# Designing a minibinder for a protein-tyrosine-phosphatase

The target is a protein-tyrosine-phosphatase from the Terrabacteria group.

Target sequence: MVKILFICHGNICRSPMAQMILDNYIKTNKLENQISVESMACSSEEIGNSIYLPAKKCLINHNIPILRHKATRFESYYYDEYDYIISMDKSNINRLNLIKEDTKGKYRLLFSFKRQDKEVADPWYTRDFERTYLDLVEGIEGLITYLKRYKKIKVEE

Starting binder: QLFYFDPANPAETLRAVQEEEGGMSADQLRLLMKDDDEPDEEDPYLQMSDDDFAAALAEPENQRILAEALQ

All structures and binding outcomes here are computational predictions, and none has been measured.

## The first helices and the acidic loop

The first mutant changes the binder's A to Q at position 16, E to P at 21 and L to Q at 31. A16 has no steady contact, E21 forms a salt bridge and backbone hydrogen bond with target K57, and L31 rests against target I60. Does predicted binding go up, go down or stay flat?

Down, so the start remains the best design so far. Q31 keeps the leucine's contacts, but P21 loses K57. The missing charge pair may matter, as may a proline within helix 1.

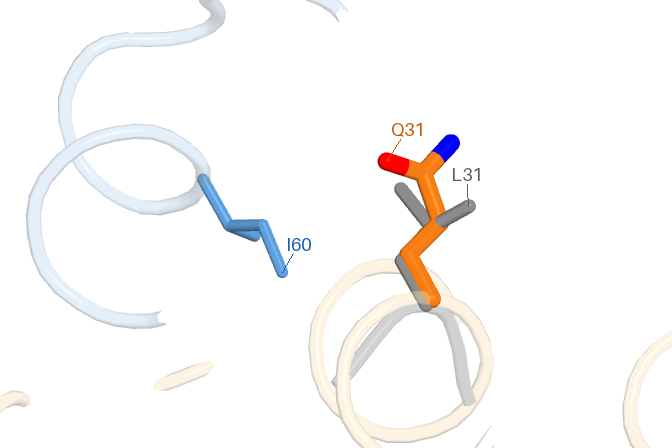
L to Q at position 31 beside target I60, with the old side chain gray, the new one orange and target residues blue. Here and below, any dashes link polar atoms that lie close in one sampled model; some don't hold up in repeat predictions, and the text doesn't count them.

Are E to L at position 38 and A to Q at 55 likely to strengthen binding? E38 only grazes target R68, and A55, in helix 3, has no steady contact.

No, the prediction is about the same, and neither is kept. Both new residues lack steady contacts, suggesting that these positions contribute little.

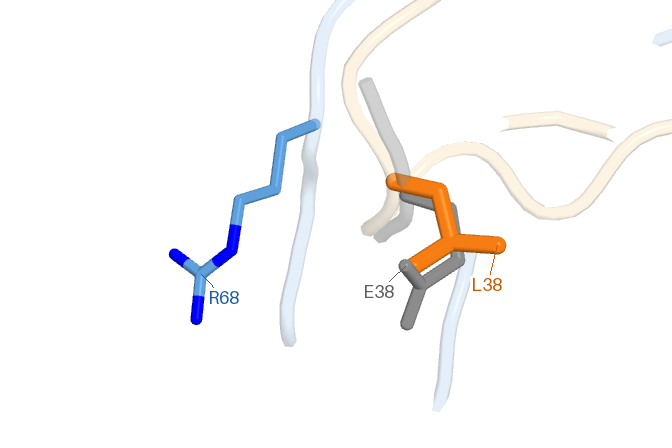
E to L at position 38, with target R68.

## Helix 4 and the loop around binder D36

In helix 4, binder E68 and A69 both lie against target L53. Do E to T at position 68 and A to I at 69 do anything to predicted binding?

Yes, they weaken it and are dropped. I69 reaches target L53 and P54, but T68 only brushes them. Both newcomers branch close to the backbone, which may suit a helix poorly.

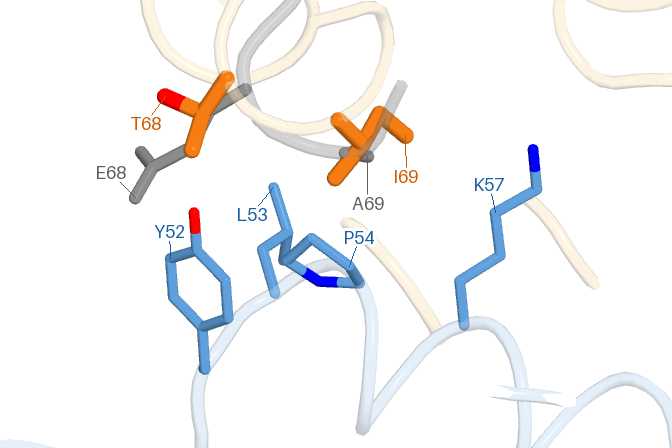
E to T at position 68 and A to I at 69, with target Y52, L53, P54 and K57.

Binder M24 leans on target K57 and I60, while D36 forms a salt bridge with target K56. With M to Q at position 24 and D to W at 36, which way does the prediction move?

Far down, and no reliable bound arrangement emerges. The discarded mutant gives up both a hydrophobic side chain and a charge partner, and either loss could be responsible.

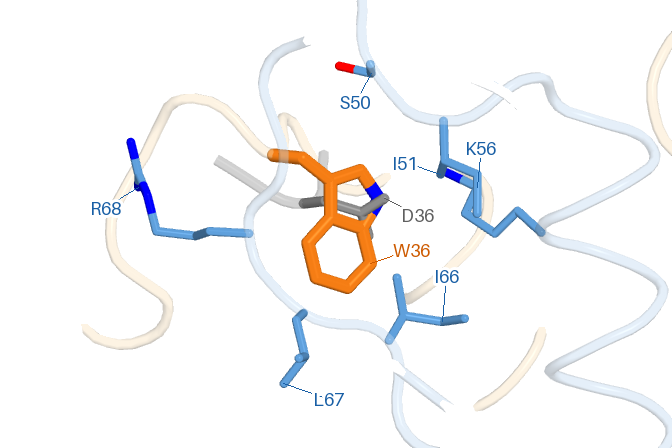
D to W at position 36, with target residues including K56, I66 and R68.

Next come K to A at position 34, D to P at 40 and N to A at 62. Only K34 has a steady contact, a backbone hydrogen bond to target K56. Should we expect tighter binding?

No, it is probably neutral, and the start stays. A34 makes the same bond, which needs no lysine side chain, and the other two still have no steady partner.

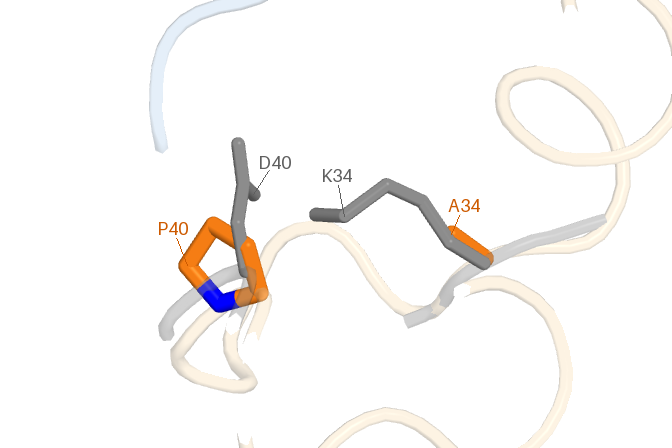
K to A at position 34 and D to P at 40, with no target residue near enough to draw.

Do D to L at position 36 and I to W at 65 affect modelled binding? The aspartate pairs with target K56, and the isoleucine sits against target L53.

Yes, they weaken it greatly and are rejected, with the binder's placement now uncertain. Leucine cannot form the salt bridge, and tryptophan may be too bulky beside L53.

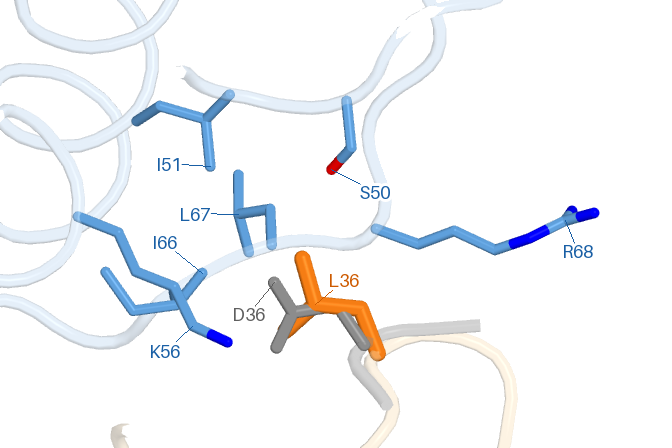
D to L at position 36, with target residues including K56, I66 and R68.

Now take D to V at position 36, D to E at 37 and P to G at 39. Binder D36 and D37 pair with target K56 and K70, respectively, and P39 skims target R68. Up, down or flat?

The prediction goes down, and all three are dropped. V36 touches target I66, E37 switches to R68, and G39 has no steady contact. The new contacts may not repay the lost lysine pairings, and glycine may loosen the loop.

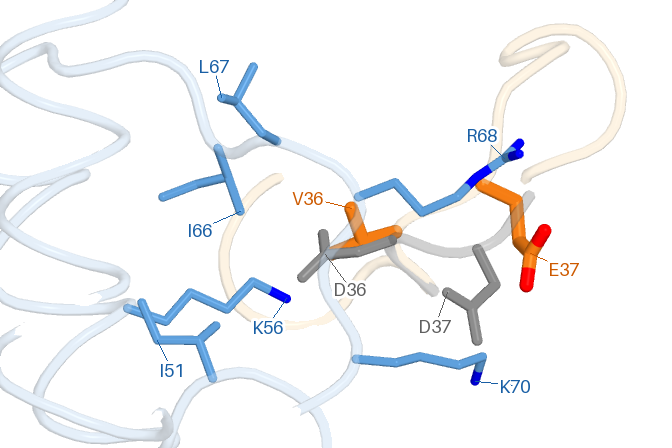
D to V at position 36 and D to E at 37, with target residues including K56, I66, R68 and K70.

Binder L32 nestles against target L53, K57 and I60, and D36 pairs with target K56. Are L to A at position 32 and D to P at 36 likely to help?

No, predicted binding is far weaker, with no dependable placement, so the start stands. Alanine probably leaves a hollow in the hydrophobic contact, while proline removes a charge and restricts the loop.

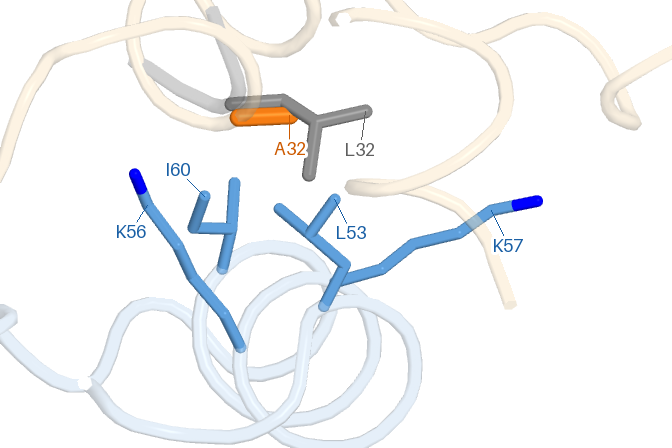
L to A at position 32, overlaid on the earlier design's pose, with target L53, K56, K57 and I60.

## The helices facing target I60 and L53

Binder Q28 lies against target I60 and hydrogen-bonds to its backbone, while E38 grazes target R68. Do Q to E at position 28 and E to Q at 38 change anything?

Yes, computed binding weakens, and both are dropped. Q38 still grazes R68. E28 touches I60 but loses the hydrogen bond, plausibly because glutamate cannot donate one to a carbonyl. Binder M24 also loses I60.

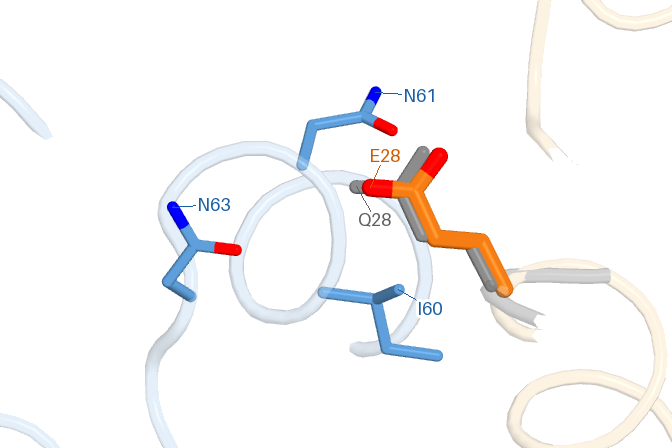
Q to E at position 28, with target I60, N61 and N63.

Back at binder E68 and A69, both against target L53, where do E to Y at position 68 and A to G at 69 send the prediction?

Down, leaving the start in place. Y68 merely brushes target Y52, and G69 only skims Y52, L53 and P54. Firm contact with L53 is gone at both positions, and glycine may also destabilize the helix.

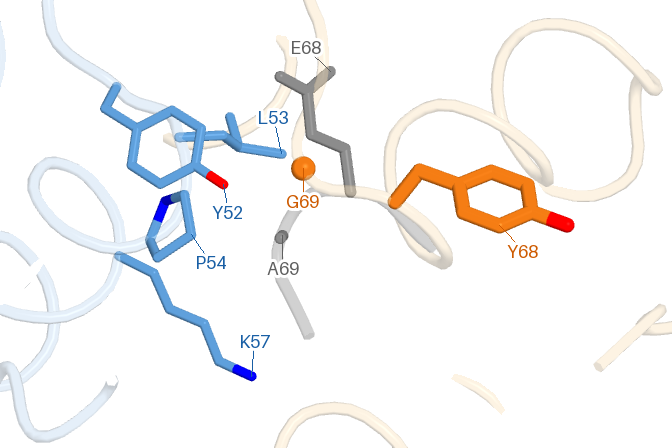
E to Y at position 68 and A to G at 69, with target Y52, L53, P54 and K57.

Are L to P at position 32 and K to L at 34 likely to strengthen binding? L32 touches target L53, K57 and I60, and both residues hydrogen-bond to target K56 through their backbones.

No, the prediction is far worse and yields no trustworthy complex, so both go. Since position 34 tolerates alanine, suspicion falls on the proline, which could distort helix 2.

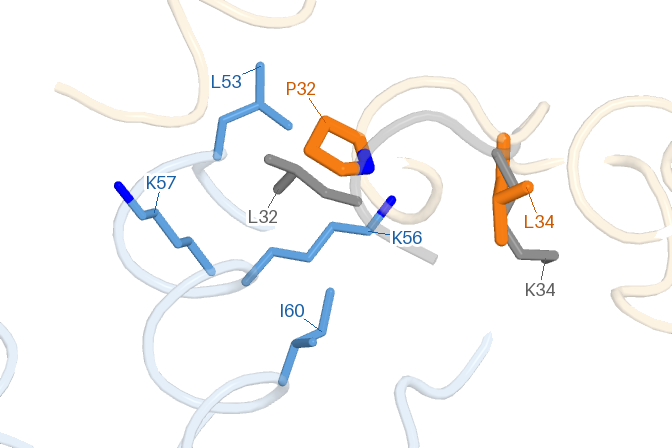
L to P at position 32 and K to L at 34, overlaid on the earlier design's pose, with target L53, K56, K57 and I60.

Consider Q to K at position 28, E to D at 42 and N to A at 62. Only Q28 has steady contacts, both with target I60. Does predicted binding respond?

Yes, it strengthens, and this mutant becomes the best design so far. K28 still lies against I60, although the hydrogen bond to it and binder M24's contact with it disappear. D42 and A62 have no steady partners. Lysine may suit this spot, but the contacts do not explain the gain.

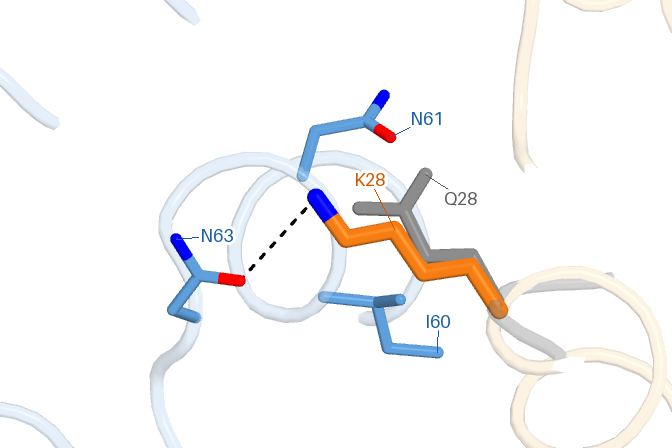
Q to K at position 28, with target I60, N61 and N63.

## The loop, helix 2 and the C-terminal end

In this new background, binder D36 pairs with target K56 and touches target I66, while S49 has no steady contact. With D to P at position 36 and S to T at 49, is it up, down or flat?

Sharply down in the prediction, with no convincing placement, and neither is kept. The other replacement is mild and outside the interface, so losing the aspartate to a rigid proline is the likelier cause.

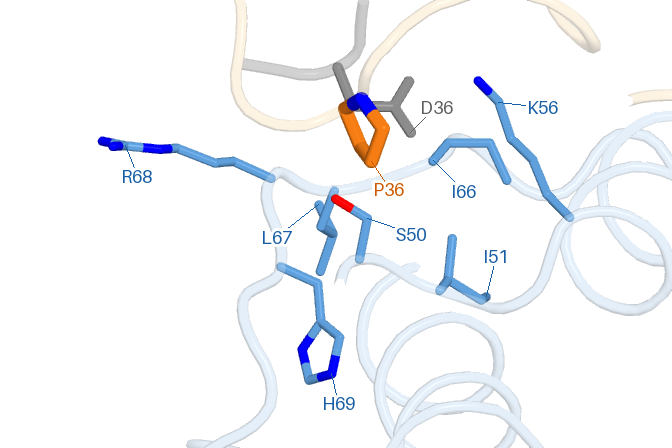
D to P at position 36, overlaid on the earlier design's pose, with target residues including K56, I66 and R68.

Should K to A at position 34, D to E at 52 and L to F at 70 tighten binding? K34's backbone bonds to target K56, D52 has no steady contact, and L70 grazes target K57.

No, they are predicted to be about neutral and are left behind. A34 keeps its bond and F70 settles against K57, but binder E21 loses its salt bridge there. Gains and losses may cancel.

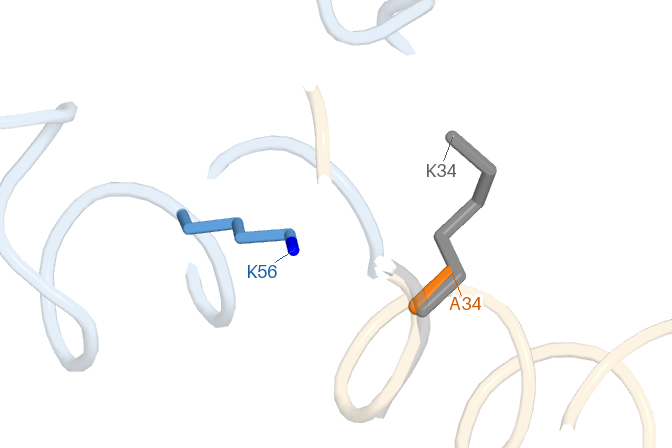
K to A at position 34, with target K56.

Binder L32 now rests against target K57 and I60, and L70 grazes K57. Do L to M at position 32 and L to R at 70 make any difference?

Yes, modelled binding strengthens, giving a new best design so far. M32 keeps the leucine's contacts and also lies along target K56, while R70 only grazes K57. Binder A69 gains contact with target L53 and K57, so helix 4 may sit better, though neither replacement can be credited alone.

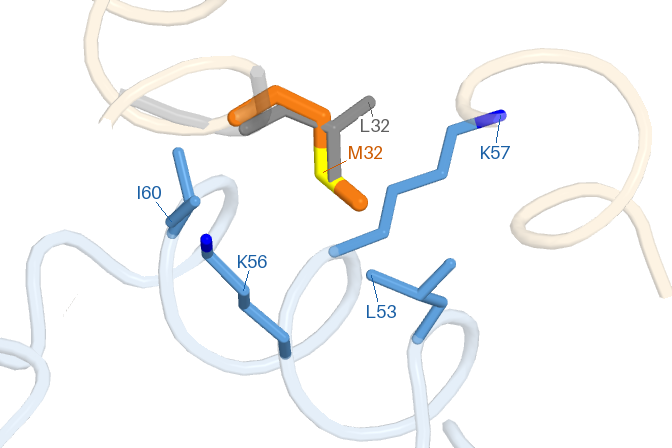
L to M at position 32, with target L53, K56, K57 and I60.

Binder R70 brushes target K57, and Q71 brushes target P54 and R127. Which way do R to Y at position 70 and Q to S at 71 move the prediction?

Far down, so both are discarded. Y70 has no steady contact, yet S71 hydrogen-bonds to target Y52 and, through its backbone, to R127. These contacts do not account for so large a fall.

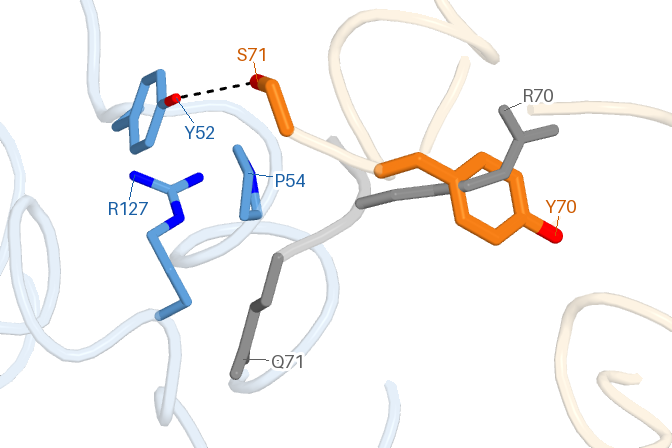
R to Y at position 70 and Q to S at 71, with the old binder overlaid on the new pose beside target Y52, P54 and R127.

Are L to I at position 31, K to R at 34 and D to Q at 36 likely to help? L31 touches target I60, K34's backbone bonds to target K56, and D36 pairs with K56 and touches target I66.

No, they probably weaken binding and are dropped. I31 and R34 reach I66, while Q36 shifts to target S50 and R68. The K56 salt bridge disappears, as does binder D37's with R68, suggesting that neutral contacts substitute poorly for charge pairs here.

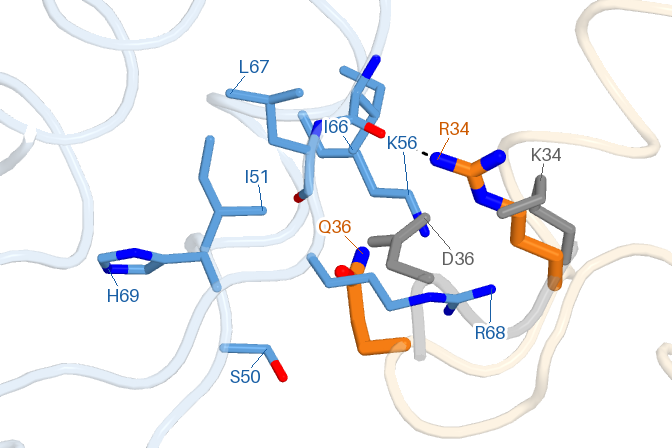
K to R at position 34 and D to Q at 36, with target residues including S50, K56, I66 and R68.

Binder M32 lies against target K56, K57 and I60, and E38 has no steady contact. Do M to L at position 32 and E to I at 38 alter predicted binding?

Yes, they strengthen it, and both are kept. The restored L32 retains K57, I60 and the backbone bond to K56, while I38 has no steady partner. The contacts offer no clear explanation, but methionine is evidently not essential.

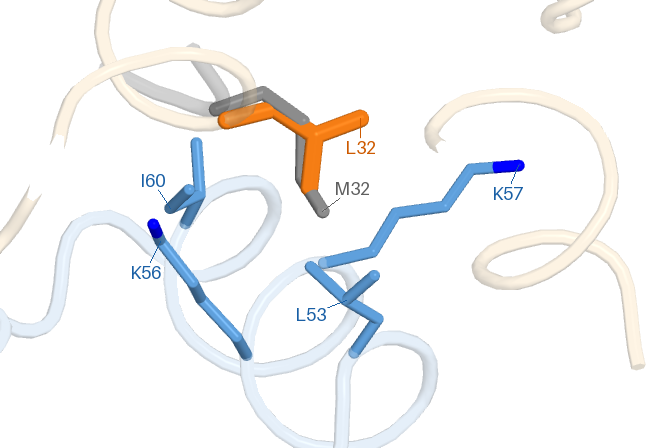
M to L at position 32, with target L53, K56, K57 and I60.

## What the target wants

That last mutant is the best overall, with a confidently modelled interface and far stronger predicted binding than the start. It carries Q to K at position 28, E to I at 38, E to D at 42, N to A at 62 and L to R at 70.

Final binder: QLFYFDPANPAETLRAVQEEEGGMSADKLRLLMKDDDIPDEDDPYLQMSDDDFAAALAEPEAQRILAEARQ

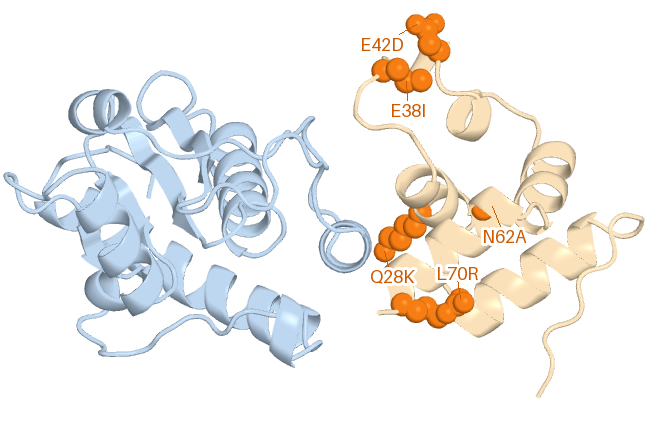
The final complex, with the target pale blue, the binder pale orange and side chains that differ from the start as orange spheres.

Because replacements always come in groups, the lessons are inferences. The predictions favor acidic residues facing the target's basic ones: binder E21 with K57, D36 with K56, and D37 with R68 and K70. D36 has the strongest case, since every mutant replacing it fares worse.

They also favor hydrophobic contact around target K57 and I60, from binder M24, L31 and leucine or methionine at 32, with lysine at 28 beside target I60 and N61. Binder I65, E68 and A69 should stay against target L53, and R70 and Q71 are best retained. Position 34 contributes through its backbone and tolerates alanine.

The predictions argue against removing the acid at 36, shrinking residue 32, putting proline in the contacting helices or disturbing helix 4's fit against target L53.